The target is the salivary secreted peptide of Drosophilinae.

Target sequence: MKFWIVLSVVSLAAFVKAEGRGPSHSVTWGARAFRDMHVRREIITEKSKFLRVVTRDFVFTQNPKLARTITQIVITDQVREGLGGYAYLTGGGPQSDFVKIHFKSQRNKGFSFIVDIYAI

Starting nanobody, numbered sequentially along its chain: EVQLLESGGGEVQPGGSLRLSCAASGFAISTGLNSWYRQAPGKQREWVSTISPRGSTSYAESVKGRFTISRDNAKNTLYLQMSSLRAEDTAVYYCATELISDYGVYYVDTTQYWGQGTLVTVKP

Modelled complex:
């Protein structure tokens, strides 16, 4: 089960990247660890605003009694031709039990990201 | 009402140490995702450190090994212990919190609460 889930995630990320022609703004933090598991997938989308940069703060937290240690976070840019936004780590991440991510668009553009979180 | 009050800023020599405090009211600091940020003149505000409700800590690369975030739940206070200070650490330091009402994913556009800041000056 866990091995198959890993293959599915890799295939999706490759598929998304293959559809874009410009530079991808996908980013990966950390690395998979033996027997870690996929614990969260979220899609983060913001529409463009005229002449504006749009932002969004994403926070993943866990019940302190049940928390797992994050091993890898994969952020897949779904916007083609280099027109996607950017993702910045603003707290936690690998080796922590939480992560905070700041998403920022280019001016006059939106963004759409898939966030996948693995933990042990 | 959630309030955050920073203190402990001041002037310090290069290589010196300083401890910042952030007194919290209106919520239990143990339940928040609590952070320090800083803003140097003419620059964008930057993240410095965060402590989770479980006590998991995280640091910006520029401060790792020099700064330590901690909290005292009984005093409802967040701390930043700064050591080996350098001129580039000169900034107004802010504490901030995100209240966690449910575990999972939060989209926190403007739900972060901020203190008014305390100035740290490291003399050249």
């Amino acid at each position: 089960m866990k091995f198959w889930i890993v293959l599915s995630v890799v295939s999706l990320a490759a598929f998304v990247k293959a559809e874009g022609r410009g530079p991808s703004h996908s980013v990966t933090w950390g690395a998979r660890a033996f027997r870690d598991m996929h614990v969260r997938r979220e899609i983060i989308t913001e529409k463009s605003k005229f002449l504006r940069v749009v932002t969004r703060d994403f926070v993943f937290t866990q019940n302190p009694k049940l928390a797992r240690t994050i091993t890898q976070i994969v952020i897949t840019d779904q916007v083609r031709e280099g027109l996607g936004g950017y993702a910045y780590l603003t707290g936690g991440g690998p080796q922590s039990d939480f992560v905070k991510i700041h998403f920022k668009s280019q001016r006059n553009k939106g963004f759409s990201f898939i966030v996948d979180i693995y933990a042990i | 009402e959630v309030q955050l009050l920073e203190s402990g800023g001041g002037e310090v020599q290069p290589g010196g140490s300083l401890r910042l405090s952030c007194a919290a009211s209106g919520f239990a600091i143990s339940t928040g995702l609590n952070s320090w940020y800083r803003q140097a003149p003419g620059k964008q505000r930057e993240w410095v450190s965060t402590i989770s409700p479980r006590g998991s800590t995280s640091y910006a690369e520029s401060v790792k090994g020099r700064f330590t975030i901690s909290r005292d739940n009984a005093k409802n206070t967040l701390y930043l212990q700064m050591s080996s200070l350098r001129a580039e650490d000169t900034a107004v330091y802010y504490c901030a919190t995100e209240l966690i009402s449910d575990y999972g994913v939060y989209y926190v556009d403007t739900t972060q609460y901020w203190g008014q800041g305390t100035l740290v000056t490291v003399k050249p």

All structures and binding outcomes here are computed predictions, not measurements.

Problem: Does S58L improve the binder's fit to the target?

Solution: No, predicted binding worsens, and the starting design remains the reference, the best design so far. In CDR2, S58 rests against target G92 and hydrogen-bonds to its backbone. Leucine is bulkier and has no hydroxyl for that bond, a plausible cause, though the variant cannot be placed reliably.

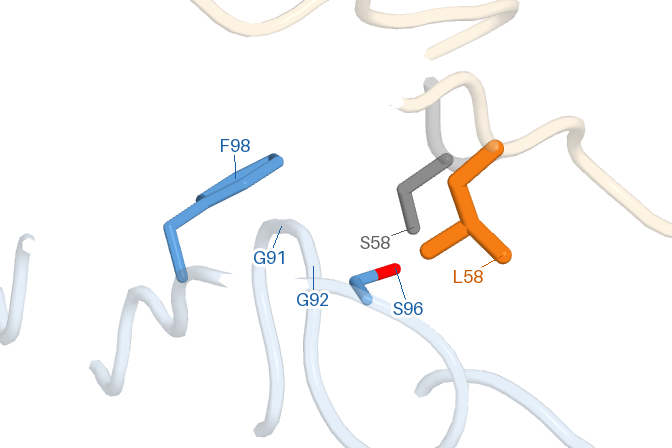
S58L near target G91, G92 and F98, with the old side chain gray, the new one orange and target residues blue. Dashes in these pictures mark polar contacts in a single prediction; some don't hold up in repeat predictions, and the text doesn't count them.

Problem: Can you say whether S56G/I100L raises binding?

Solution: It doesn't; it lowers predicted binding. In the reference, S56 in CDR2 touches target F98, and I100 in CDR3 touches target T61. The variant's position is uncertain, so neither substitution can be singled out.

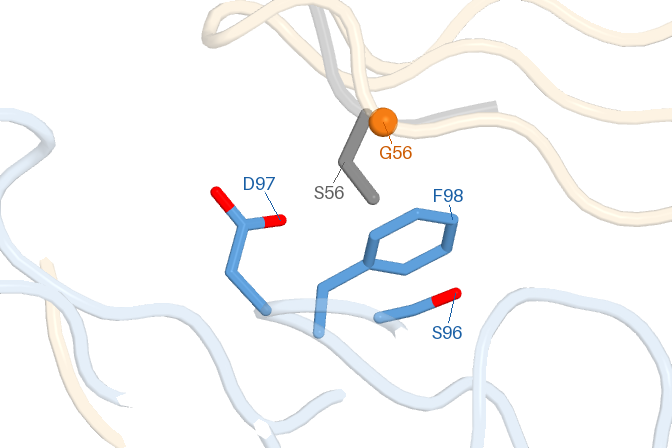
S56G beside target S96, D97 and F98.

Problem: If we make L33K/S58L, do we lose affinity?

Solution: Yes, predicted affinity falls, and no dependable complex emerges. L33 in CDR1 lies against target F98, whose ring probably suits leucine better than charged lysine. However, S58L is unfavorable alone, so lysine's share is unknown.

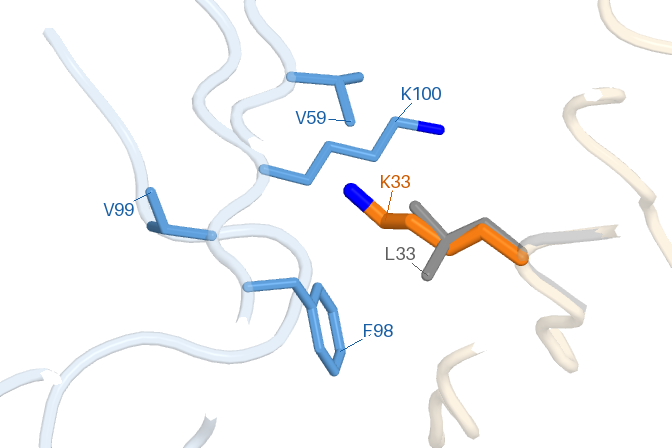
L33K, overlaid on the earlier pose, near target V59, F98 and K100.

Problem: Does T50F/S52I leave affinity intact?

Solution: No, modelled affinity drops. Both original CDR2 residues contact target F98, and S52 also hydrogen-bonds to target D97. The larger replacements may crowd this patch, and isoleucine cannot keep that bond, but there is no trustworthy pose to check.

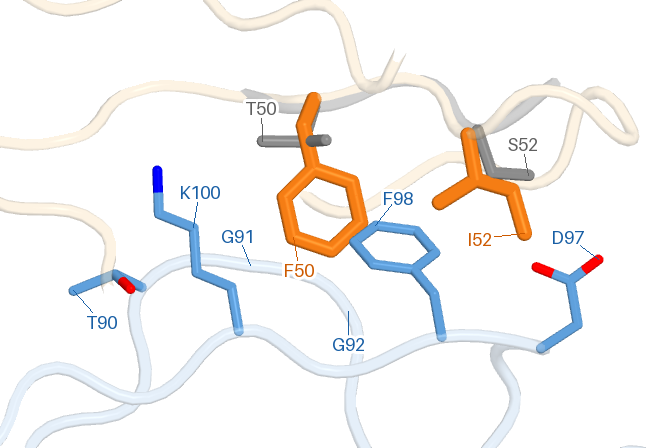
T50F/S52I, overlaid on the earlier pose, near target G91, D97 and F98.

Problem: Is S56G/E98D affinity-enhancing, affinity-reducing or neutral?

Solution: It is predicted to be affinity-enhancing and becomes the reference. In CDR3, D98 keeps the salt bridge to target K100 and now also packs against that lysine. Binder G56 gives up steady contact with target F98, while binder T50 gains a hydrogen bond to the backbone of target T90. The shorter acid may let the surfaces settle closer, although this round does not isolate it.

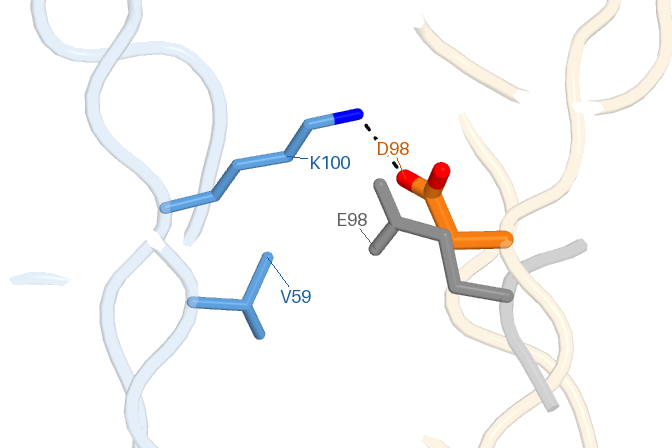
E98D beside target V59 and K100.

Problem: Is this binder improved by T50I?

Solution: It appears so in the prediction, and T50I is carried forward. Isoleucine sacrifices the hydrogen bond to target T90 but still sits against target G91 and F98. A larger nonpolar side chain plausibly covers this glycine and aromatic ring better than threonine does.

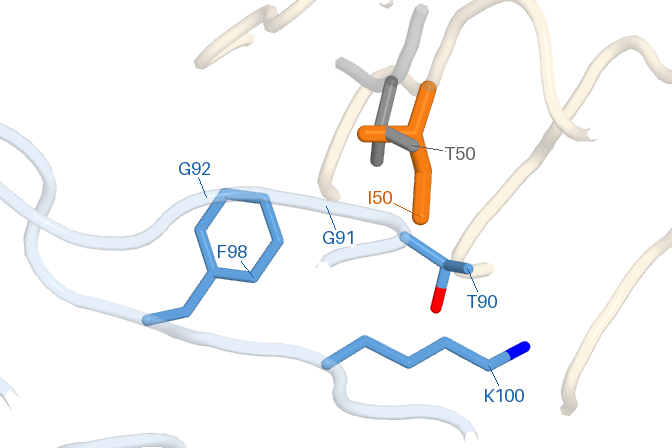
T50I among target T90, G91 and F98.

Problem: Does I100L improve complementarity at the interface?

Solution: No, predicted binding is about the same, so the reference keeps I100. Isoleucine only grazes target T61, and leucine grazes target V59 and T61, perhaps too lightly for their shapes to matter. Other shifts, including a new contact between binder V108 and target D57, bring no clear net benefit.

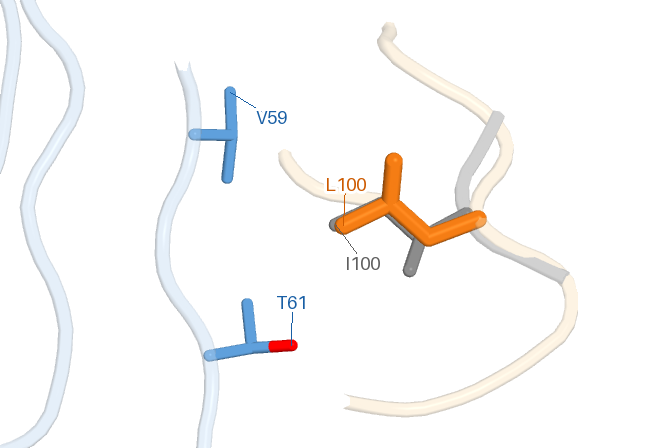
I100L beside target V59 and T61.

Problem: Would you say T31D/I50T/D98E raises binding?

Solution: It doesn't; predicted binding falls sharply, leaving no reliable pose. T31 in CDR1 has no lasting target contact, whereas binder I50 covers target G91 and F98, and binder D98 pairs with target K100. Reversing two substitutions from favorable rounds probably contributes, but the new charge at position 31 may too.

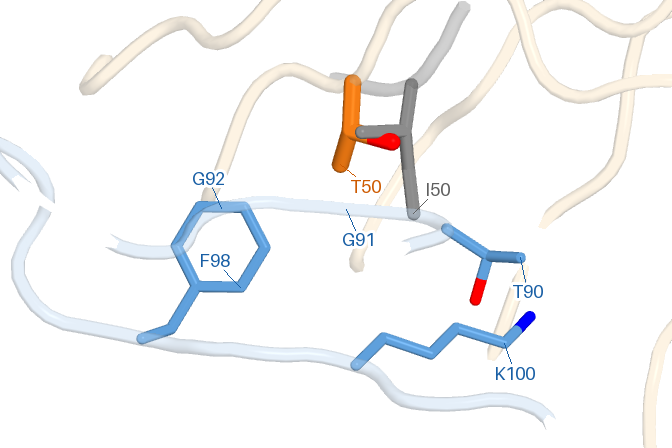
I50T near target T90, G91 and F98.

Problem: If we make Y103Q, do we lose affinity?

Solution: Yes, computed affinity falls. Y103 in CDR3 lies along the target loop at Q62, N63 and P64, while glutamine finds no steady partner. The broad tyrosine side chain seems to supply packing that gains elsewhere, such as a hydrogen bond from binder Y37 to target K100, cannot replace.

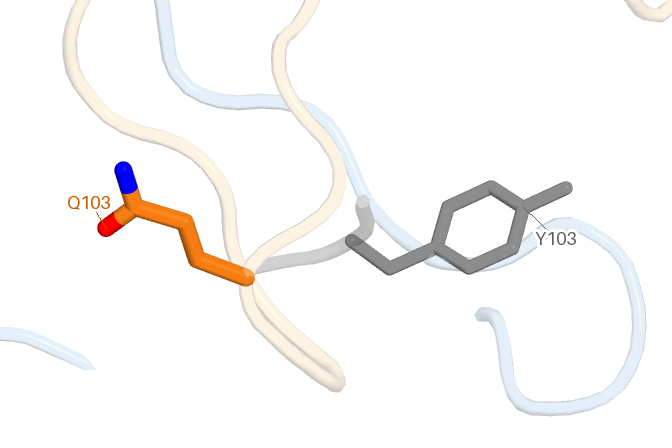
Y103Q, with the old binder overlaid on the new pose.

Problem: Does R54V/V105S leave affinity intact?

Solution: No, predicted affinity drops steeply. R54 in CDR2 forms a salt bridge with target D97 and a hydrogen bond to the backbone of target P64; valine retains only packing against P64. V105 in CDR3 nestles against target R40, E42 and F58, whereas the smaller, polar serine just brushes target R40 and F60. Either loss could matter.

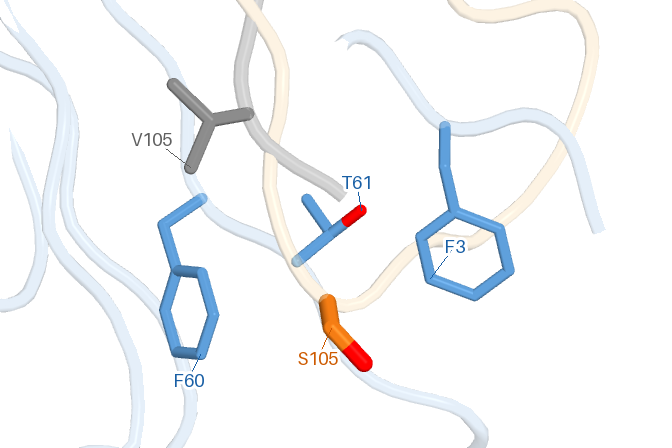
V105S near target F3, F60 and T61, with the old binder overlaid on the new pose.

Problem: How would you classify Y103F/Y106N/D109E: affinity-enhancing, affinity-reducing or neutral?

Solution: Strongly affinity-reducing, by prediction. Among these CDR3 residues, F103 loses the target loop, and N106 hydrogen-bonds to target R40 where Y106 pairs backbone to backbone with target V59. E109 preserves the salt bridge to target R56. Disturbed strand pairing is a likely cause, though no single substitution can be blamed.

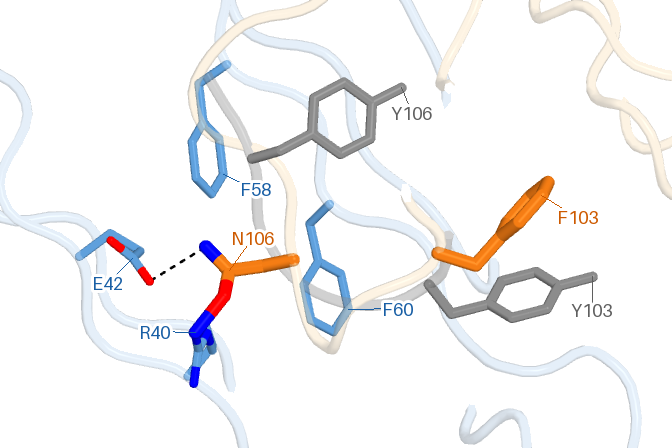
Y103F/Y106N near target R40, E42 and F58, with the old binder overlaid on the new pose.

Problem: Is the binder improved by L33Y/D98E/G104T?

Solution: It appears not; modelled binding worsens greatly, with no credible placement. In the reference, L33 contacts target V59 and F98, D98 pairs with target K100, and the backbone of G104 in CDR3 hydrogen-bonds to target T61. All three replacements add bulk, and threonine restricts the backbone more than glycine, so crowding or strain is possible.

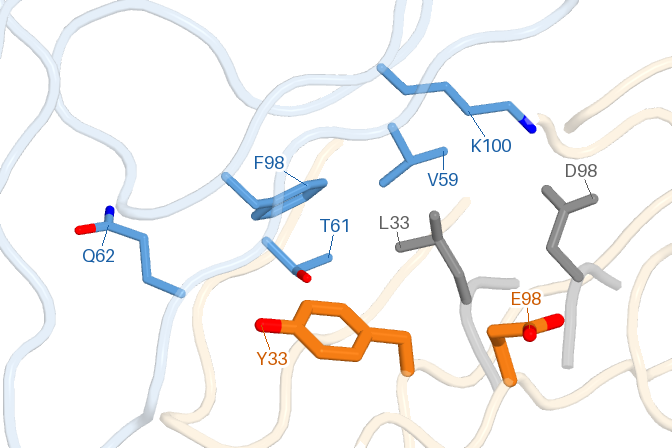
L33Y/D98E near target V59, F98 and K100.

Problem: Does R54W/G56S/D109E improve the fit to the target?

Solution: Yes, predicted binding improves, and this becomes the reference. W54 trades arginine's polar bonds for ring packing against target T61 and P64. The restored S56 leans on target F98 and hydrogen-bonds to target D97, perhaps compensating for the departed arginine. E109 loses the salt bridge to target R56, but escapes the like charge of target E46 and bonds through its backbone to target T55. Binder Q44 also loses a hydrogen bond to target K104. The gain belongs to the three substitutions together.

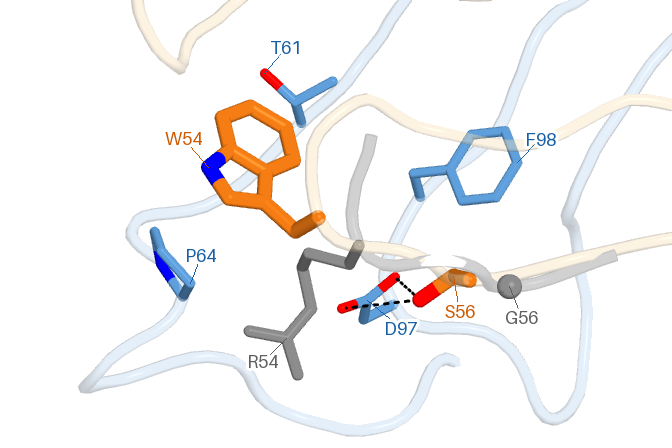
R54W/G56S beside target T61, P64, D97 and F98.

Problem: Can you say whether I50L/Y103N/V105L raises binding?

Solution: It doesn't; it greatly lowers predicted binding. Three packing residues change at once: I50 on target G91 and F98, Y103 on target T61 to N63, and V105 on target R40, E42 and F58. The variant's pose is too uncertain to show which matters most.

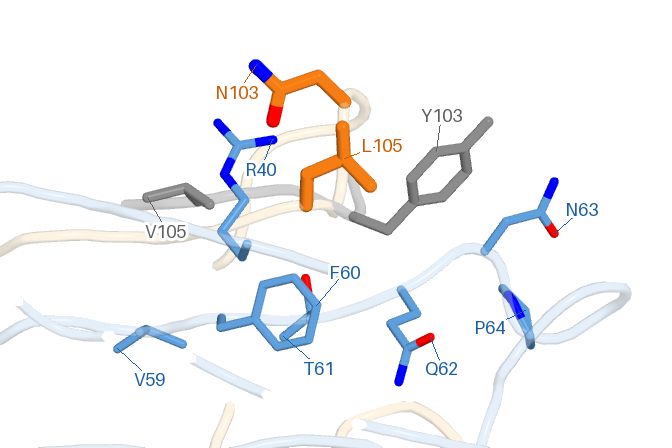
Y103N/V105L, overlaid on the earlier pose, near target R40, T61 and N63.

Problem: If we make L33R/D98S/V108I, do we lose affinity?

Solution: Yes, expected affinity falls a long way. Serine cannot keep the salt bridge to target K100, and arginine brings charge to nonpolar target V59 and F98. Isoleucine enlarges CDR3 residue V108, whose backbone pairs with target D57. Without a convincing pose, these remain possible causes only.

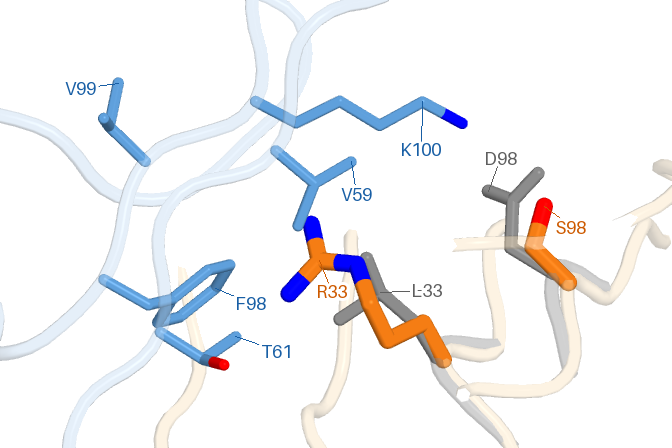
L33R/D98S, overlaid on the earlier pose, near target V59, F98 and K100.

Problem: Does V105L alone leave affinity intact?

Solution: No, predicted affinity drops severely. Leucine leaves valine's site on target R40, E42 and F58 and merely skims target T61. Neighboring binder residues G104 and Y106 lose their backbone hydrogen bonds to target T61 and V59. Valine's compact, beta-branched shape favors strands and apparently holds this stretch in place, which would also fit the result with serine.

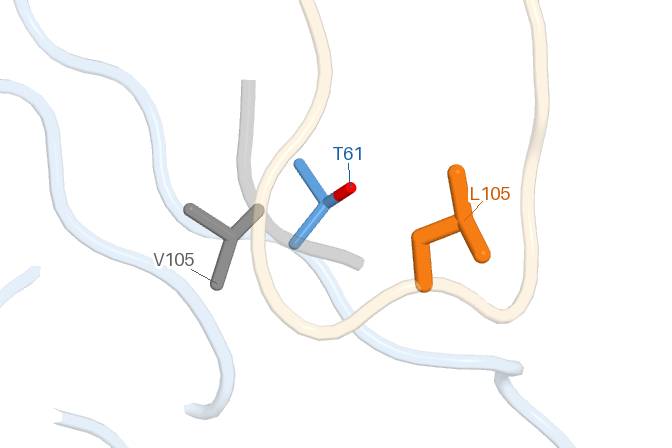
V105L near target T61, with the old binder overlaid on the new pose.

Problem: Is I50T alone affinity-enhancing, affinity-reducing or neutral?

Solution: Affinity-reducing in the prediction, so I50 stays. Threonine still contacts target G91 and F98 and regains its bond to the backbone of target T90, while binder W47 and S58 add packing. These contacts do not explain the decline; better nonpolar burial by isoleucine may.

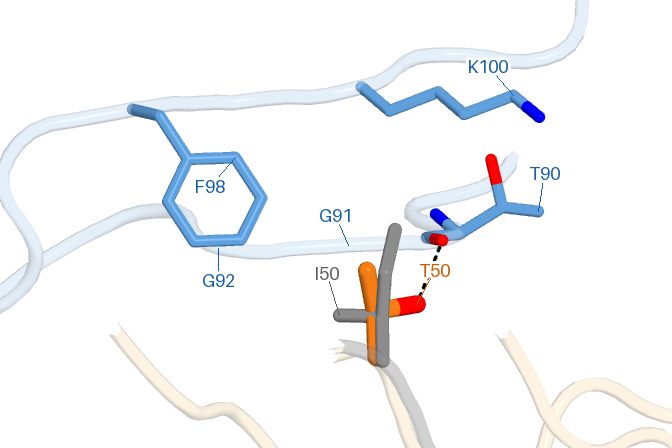
I50T beside target T90, G91 and F98.

The best design overall carries T50I/R54W/E98D/D109E and is predicted to bind far better than the start, with moderate confidence in its modelled interface.

Final sequence: EVQLLESGGGEVQPGGSLRLSCAASGFAISTGLNSWYRQAPGKQREWVSIISPWGSTSYAESVKGRFTISRDNAKNTLYLQMSSLRAEDTAVYYCATDLISDYGVYYVETTQYWGQGTLVTVKP

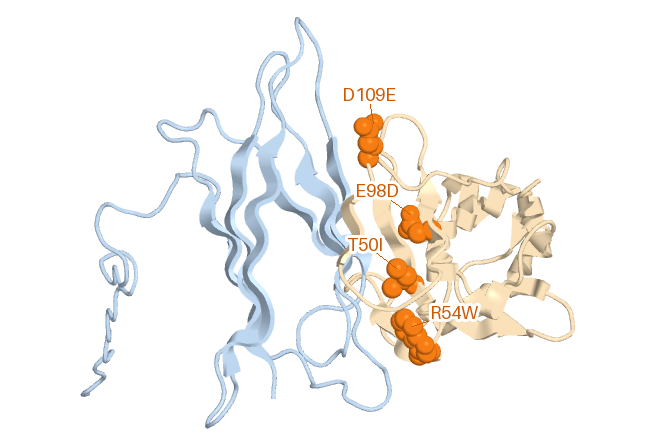
The final complex, with the target pale blue, the binder pale orange and the T50I/R54W/E98D/D109E side chains as orange spheres.

The predictions favor a CDR3 that runs along target T55 to T61, making backbone hydrogen bonds through binder G104, Y106, V108, E109 and T111. Single substitutions give the clearest support to compact valine at binder position 105, tyrosine at 103 against the target loop, nonpolar isoleucine at 50 and small, hydrogen-bonding serine at 58.

With less direct evidence, they favor surrounding target F98 with nonpolar L33 and small S52 and S56, keeping framework W47 on target T90 and G91, placing an aromatic ring at 54 against target P64, and offering a short acid at 98 to target K100. They discourage trading isoleucine at 50 for threonine's hydrogen bond, putting leucine at 58 or removing the tyrosine at 103, and possibly placing charge at 33. Even a conservative-looking change such as V105L is best avoided where it can disturb the strand pairing.